# A helical minibinder against SH3 domain-binding glutamic acid-rich-like protein

A leucine at the end of a helix is the landmark of this site on SH3 domain-binding glutamic acid-rich-like protein. It lies beside a valine and an alanine, in a small greasy patch bordered by glutamates and polar side chains.

Target sequence: MVIKVYFSSVTGIPEVNSRQKLLYSILETKQIKYAIVDVSQDSNKDEKEYMIKYATQSGGTKSQPNPEVPFTPQIFNDGVYCGDYNSFEVANELGTLKEFLKING

The starting design is a minibinder of 77 residues: SKELDREMLRLFEETAAEIPSEKVKRLLFTVYELAKESIQAAINEYVAHMKYLSRSDKRLIKRFIREMAQLKRRAAQ

Folding the sequences together gives this model.
Amino acid sequence: MVIKVYFSSVTGIPEVNSRQKLLYSILETKQIKYAIVDVSQDSNKDEKEYMIKYATQSGGTKSQPNPEVPFTPQIFNDGVYCGDYNSFEVANELGTLKEFLKING
Amino acid sequence: SKELDREMLRLFEETAAEIPSEKVKRLLFTVYELAKESIQAAINEYVAHMKYLSRSDKRLIKRFIREMAQLKRRAAQ
Repeated sequence: MVIKVYFSSVTGIPEVNSRQKLLYSILETKQIKYAIVDVSQDSNKDEKEYMIKYATQSGGTKSQPNPEVPFTPQIFNDGVYCGDYNSFEVANELGTLKEFLKING
Repeated sequence: SKELDREMLRLFEETAAEIPSEKVKRLLFTVYELAKESIQAAINEYVAHMKYLSRSDKRLIKRFIREMAQLKRRAAQ
């Protein structure tokens, strides 16, 4: 079981940068292991295309609620889509993060 | 269980009574139907519409989902 977080090291959008930092902080605090994929790197072109194909939630922000390409971060478990930051944040707030991450064993 | 179903319906009716907009009440009903099967599905539906919701409607729907999750957790014990 591998939790995989797609992120961008080069976004230029402050809210997206903040979300990525908050996501890592929450996962680290809860001792949830994860791998990362930087979609801004040319070497990760195939992974970026996979994320775009299967990330059905936009990751929209207040200033850009409907982006044409899903905003990072996007979370998968063993290649199965979990959700965007908006869904992650609500699941964490409501105490249902294990269900969001599909860690029901 | 029929008891869980009744408790969930009562929670829906109480929450809907606090929401003045018929459009938002219809969203709450969709969230309720989804939450009966999957709390995460209800969260996803809320997130898909949250940018169009007032602060108070957001608070009410999130509270509703939290309480539905608590009911289902207690029923599973």

The binder meets the site with helices 3 and 4. On helix 3, Ile43 rests against the target's Val90, Ala91 and Leu94, and Asn44 hydrogen-bonds to the target's Gln57 and Ser87. From helix 4, Lys62 pairs with the target's Glu93, while Ile65 and Arg66 lean on Leu94.

Every structure and outcome here is computed, so a prediction rather than an assay decides how each mutant fares. Each mutant is built on and compared with the best design so far, called the template. All mutations are in the binder.

## Helix 3 and the Leu94 patch

The double mutant I43M, M50L comes out far behind in the prediction. In the template, Ile43 covers the target's Val90, Ala91 and Leu94, and Met50 touches the target's Asn86. The mutant has no reliable placement on the target. Both mutations keep hydrophobic character but alter shape, which suggests that greasiness alone is not enough, although either could be responsible.

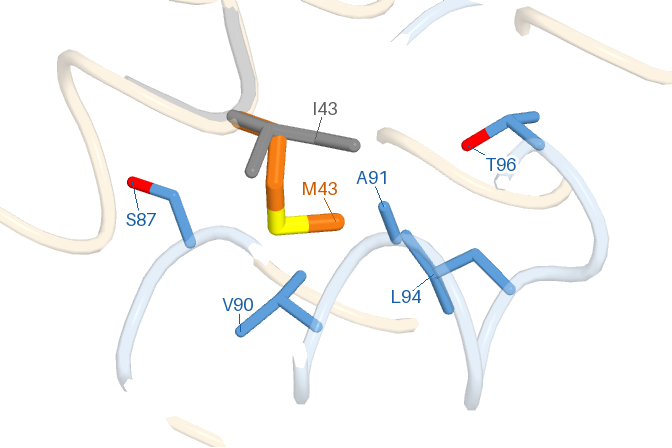
I43M near target Val90, Ala91 and Leu94, with the mutant laid onto the template's pose, the old side chain gray, the new one orange and target residues blue. Dashes in these pictures mark polar contacts in a single prediction; a bond that most other predictions lack is treated as absent in the text.

I39F is predicted to destabilize the complex severely. Ile39, on helix 3, only grazes the target's Thr96 and Glu99, and the phenylalanine makes no lasting contact. Binder Arg73 gains a hydrogen bond to the backbone of target Gly95, but Met50 leaves Asn86. A change that far along the helix hints that the ring disturbs how the helix sits.

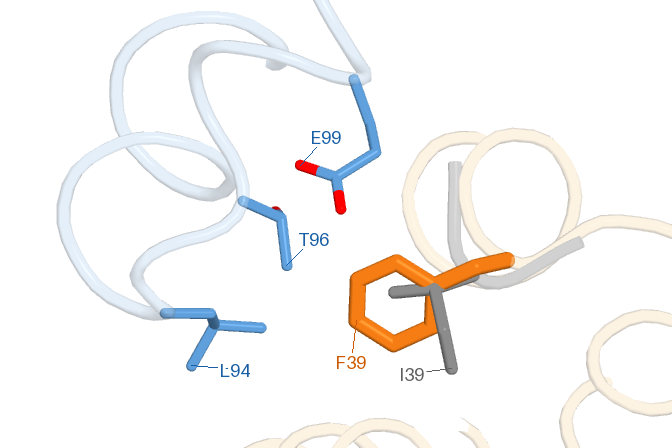
I39F with target Leu94, Thr96 and Glu99.

Together, I39Y and R66N are predicted to be highly deleterious. Tyr39 lies against the target's Glu99, and Asn66 replaces the arginine's packing on Leu94 with a hydrogen bond to that residue's backbone. The binder shifts, bringing its Thr30, Gln40 and Ile43 against the target's Lys62, Cys82 and Ser87, respectively. Meanwhile Ile43 loses Leu94, Asn44 loses its bond to Gln57, and Met50 loses Asn86. The new contacts apparently do not repay these losses, and the two mutations cannot be separated.

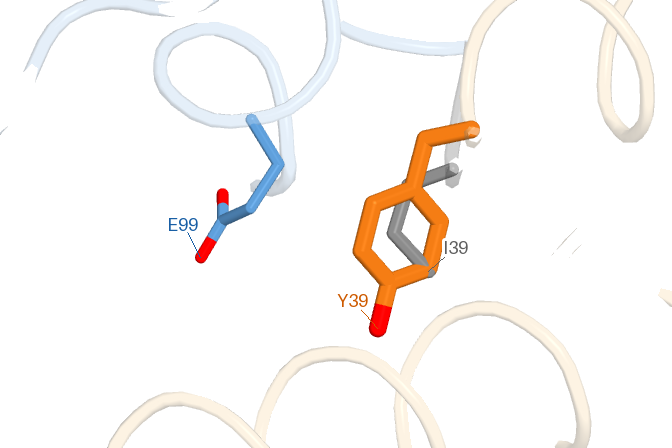
I39Y beside target Glu99, with the template laid onto the mutant's pose.

A48K is predicted to be beneficial and becomes the template. Neither the alanine nor the lysine holds a steady contact with the target in this comparison, so the contacts do not explain the gain. An added positive charge might suit a site with several acidic residues, but that is conjecture.

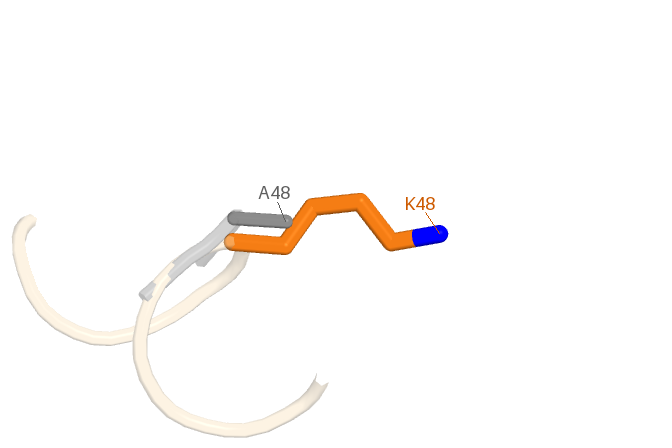
A48K, with no target residue close enough to be drawn.

With R66V, the design falls far behind in the prediction. Valine still touches the target's Leu94, as the arginine does, and binder Lys62 now joins it there, while Ile39 loses target Thr96. These small changes hardly account for so large a drop. The arginine's reach or charge may matter, and a β-branched valine is also less comfortable in a helix.

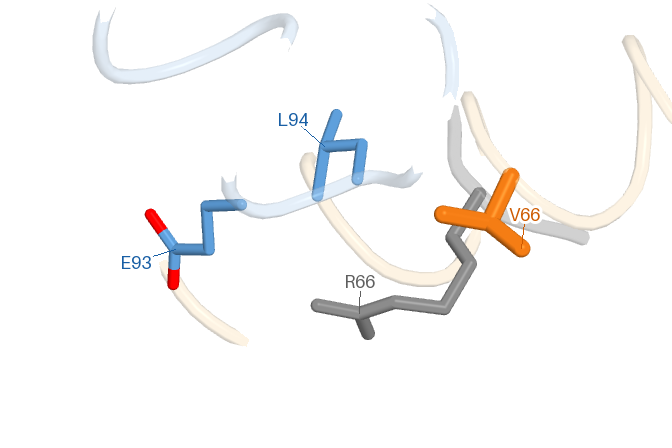
R66V with target Glu93 and Leu94.

## Around Ser87 and Gly95

V47T is predicted to be deleterious. Val47, on helix 3, sits against the target's Asn86 and Val90. Threonine keeps both neighbours and adds Ser87, which Ile43 also comes to touch, but the hydrogen bond from binder Asn44 to Ser87 disappears. Since threonine and valine are nearly the same shape, the likely culprit is the new hydroxyl, which may upset the local hydrogen bonding.

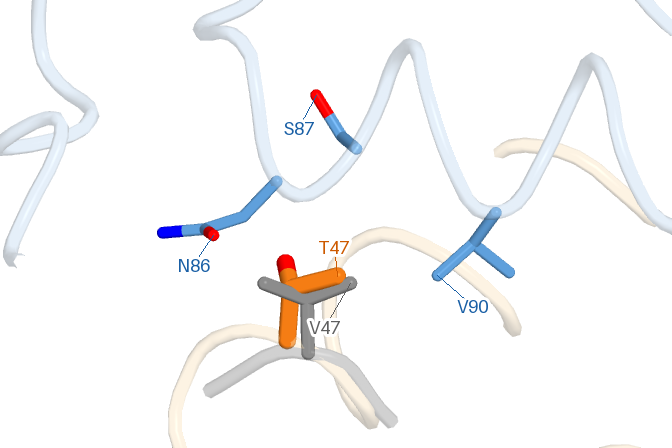
V47T with target Asn86, Ser87 and Val90.

The prediction puts R73F behind the template. Arg73, on helix 4, only brushes the target's Gly95 and Thr96, and the phenylalanine finds no steady partner. A backbone hydrogen bond appears between binder Gln40 and target Glu99, without rescuing the mutant. A flexible, charged side chain probably suits this polar edge better than an aromatic ring.

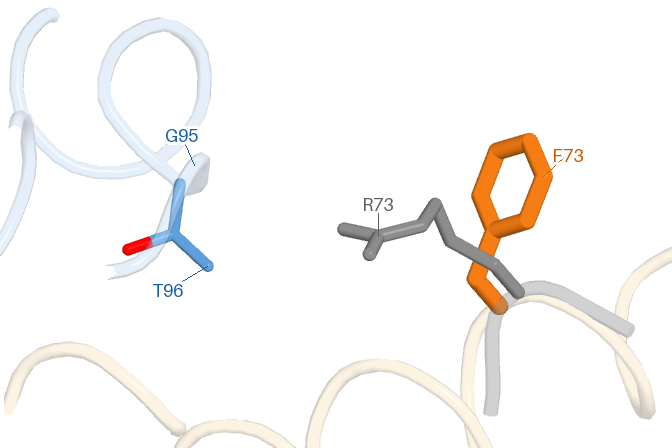
R73F with target Gly95 and Thr96.

## Facing Val90, Glu93 and Leu94

The pair I43K and A69L is predicted to be severely damaging, and the model finds no dependable pose for it. Lys43 would bring a charge into the nonpolar patch of target Val90, Ala91 and Leu94. Leu69 would add bulk on helix 4 where the alanine just reaches target Thr96. Either is a plausible cause.

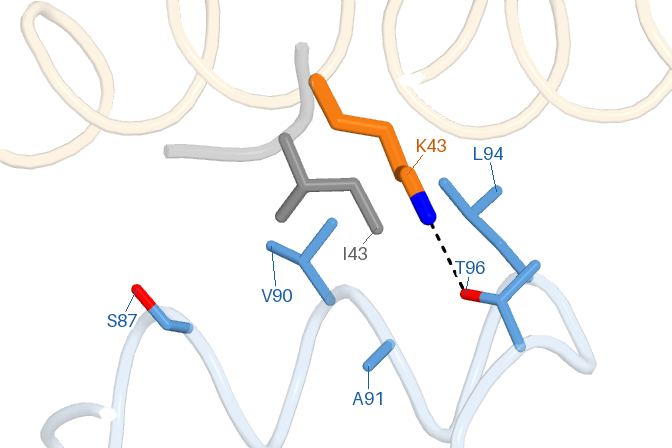
I43K with target Ser87, Val90, Ala91, Leu94 and Thr96.

Combining I43S with R66K is predicted to destabilize the complex greatly. The small, polar serine only skims the target's Val90 and Leu94, giving up the isoleucine's close fit, and binder Asn44 loses its hydrogen bond to Ser87. Lys66 still rests on Leu94. The contacts point toward position 43, though the lysine's share is not isolated.

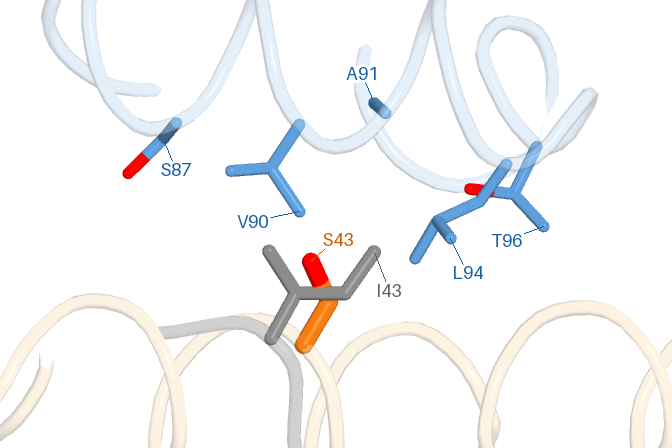
I43S with target Ser87, Val90, Ala91, Leu94 and Thr96.

K62Y comes out far behind in the prediction. Binder Lys62 lies along the target's Glu93 and forms a salt bridge with it, whereas the tyrosine mutant has no well-defined binding position. Tyrosine removes the positive charge and puts a rigid ring in place of a slender chain, and both changes probably count against it.

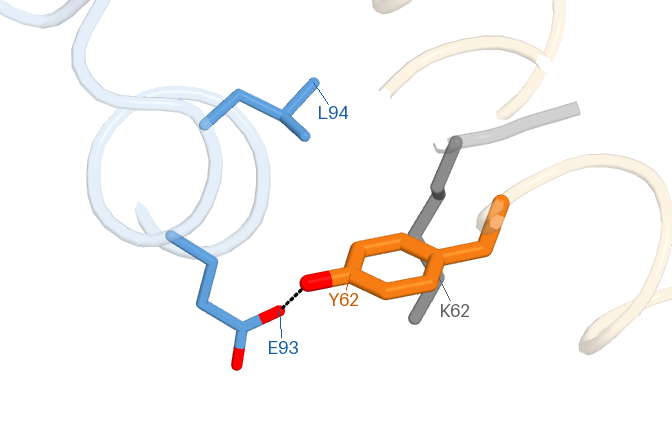
K62Y with target Glu93 and Leu94.

## Asn86 and the glutamates of the target helix

M50R is predicted to stabilize the complex greatly, and it is carried forward with A48K. Where methionine simply rests against the target's Asn86, arginine hydrogen-bonds to it and forms a salt bridge with target Glu89. This end of helix 3 faces an amide and a carboxylate, both natural partners for a guanidinium group. That match is the likely source of the gain.

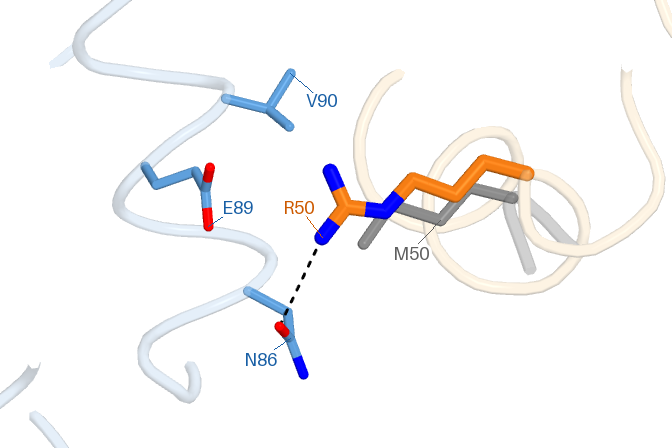
M50R with target Asn86, Glu89 and Val90.

K62R is predicted to be deleterious. The arginine keeps the salt bridge to the target's Glu93 but loses the lysine's packing against Glu93 and Leu94. Charge therefore seems to be only part of the job here, with the fit of the lysine's hydrocarbon chain supplying the rest.

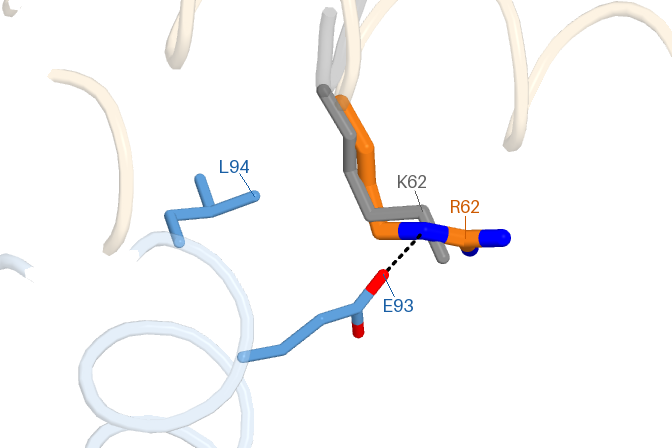
K62R with target Glu93 and Leu94.

## Along helix 3, from Phe100 to Val90

A mutant carrying I39D and Q40Y is predicted to be highly damaging. In the template, Ile39 touches the target's Thr96 and Gln40 touches its Phe100, but the mutant cannot be placed with any certainty. The aspartate may be repelled by nearby target Glu99, the tyrosine may lack room, or both.

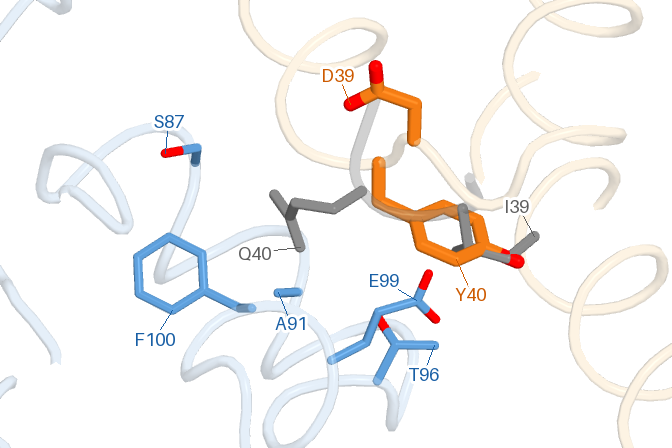
Q40Y and I39D near target Thr96, Glu99 and Phe100, with the mutant laid onto the template's pose.

S38N with Y46R lands far behind in the prediction, again without a trustworthy pose. Ser38, in the loop before helix 3, has no steady target contact in the template, while Tyr46 covers the target's Val90. Trading that ring for a charged side chain beside a valine is the more obvious suspect, but an effect on the loop cannot be excluded.

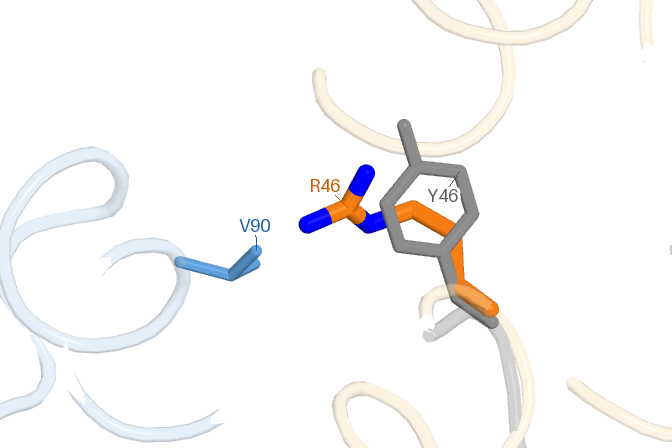
Y46R near target Val90, with the mutant laid onto the template's pose.

For S38L and I43M, the prediction is strongly deleterious. No settled complex emerges, so it is unclear whether methionine could take over Ile43's contacts with target Val90, Ala91 and Leu94. Both mutants containing Met43 behave this way, which suggests that the patch prefers a compact, branched side chain. Each carries a second mutation, however, in this case a leucine in place of a polar loop residue.

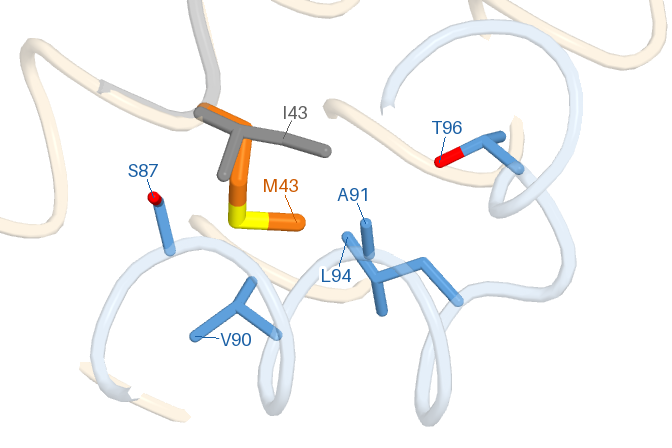
I43M near target Val90, Ala91 and Leu94, with the mutant laid onto the template's pose.

## The two sides of the target helix

K62I is predicted to destabilize the complex sharply. The isoleucine makes only glancing contact with the target's Val90, Glu93 and Leu94 and cannot form the lysine's salt bridge. Binder Arg66 pairs with Glu93 instead, but does not make up the loss. Taken with the tyrosine and arginine mutants, this suggests that position 62 needs both positive charge and a slim, flexible chain.

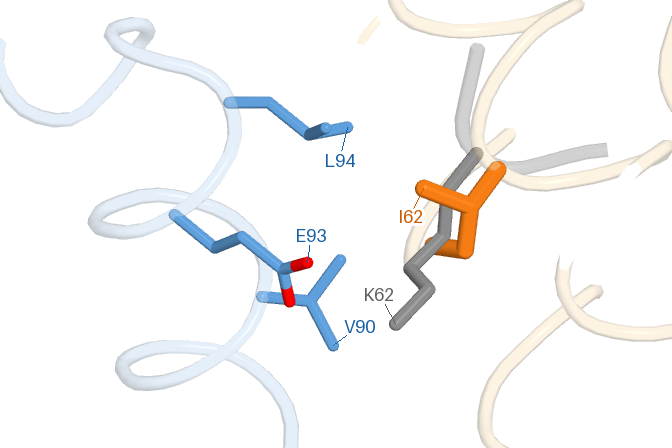
K62I with target Val90, Glu93 and Leu94.

Y46L together with R50M is predicted to be very damaging. Leu46 loses the tyrosine's contact with the target's Val90. Met50 now touches Val90, but the arginine's bonds to Asn86 and Glu89 are gone, and binder Arg66 comes away from Leu94. Undoing M50R presumably explains much of the drop, leaving the cost of the leucine uncertain.

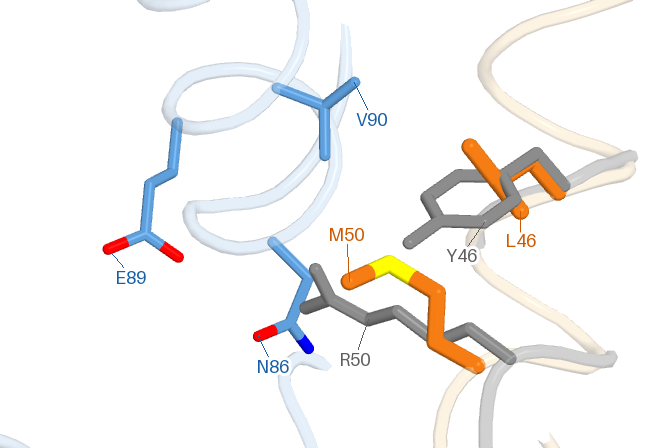
R50M and Y46L with target Asn86, Glu89 and Val90.

## Beside Cys82 and Phe100

The double mutant V31I, Q40A comes out ahead in the prediction and becomes the template. Position 31, on helix 2, has no steady target contact with either side chain. Ala40 keeps the glutamine's contact with target Phe100 and also meets Cys82. Binder Ser38 gains a hydrogen bond to target Lys102, Asn44 gains a backbone hydrogen bond with Gln57, and Ile43 picks up Ser87. In exchange, Ile39 leaves Thr96, Ile43 leaves Leu94 and Val47 leaves Val90. The smaller residue may let helix 3 settle closer to the target's strand, although Ile31 could also contribute from within the binder.

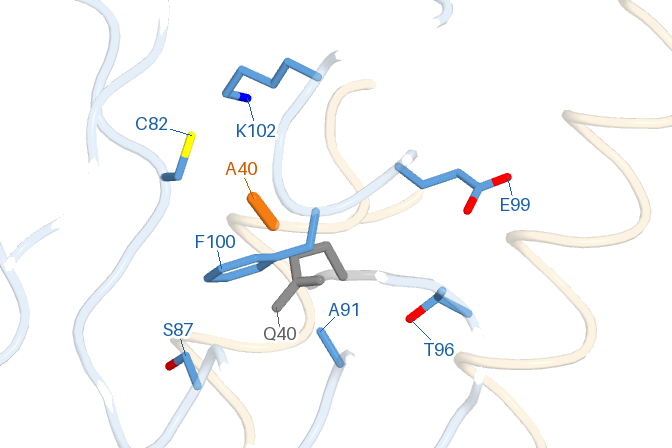
Q40A with target Cys82, Ser87, Ala91, Glu99, Phe100 and Lys102.

## What the target asks of a binder

The best design carries V31I, Q40A, A48K and M50R, and it comes out far ahead of the start, with a confidently predicted interface.

Final sequence: SKELDREMLRLFEETAAEIPSEKVKRLLFTIYELAKESIAAAINEYVKHRKYLSRSDKRLIKRFIREMAQLKRRAAQ

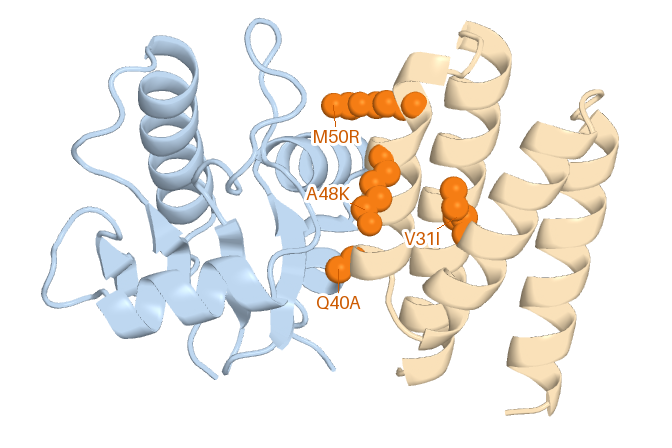
The whole final complex, with the target pale blue, the binder pale orange and the side chains that differ from the start as orange spheres.

On helix 3, the predictions favor nonpolar cover for the target's Val90 and Ala91. Ile43 and Tyr46 supply it, and every replacement of either fares poorly, though always alongside another mutation. Binder Asn44 hydrogen-bonds to the target's Gln57, Ser87 and Cys82 backbone, and nearby position 47 does better with valine than threonine. Alanine appears to suit position 40, against Cys82 and Phe100.

Around this centre, the predictions favor long, positive side chains. The clearest case is binder Lys62, which pairs with Glu93 while lying on Leu94, next to binder Ile65. Arginine is preferred over valine at 66 and over phenylalanine at 73, where in the final model it bonds to the target's Gly95 backbone and Glu99. Lys48 reaches target Gln57 in that model. Arg50 gives a large predicted gain when it engages Asn86 and Glu89, although those bonds are not among the final model's steady contacts.

The predictions argue against aromatic rings at binder positions 39, 62 and 73, and against removing positive charge near the target's glutamates. More tentatively, they disfavor polar or charged side chains facing Val90 from 43 or 46, and bulk at 40. Even a similar residue deserves caution, since arginine keeps the salt bridge at 62 and is still predicted to be worse than lysine.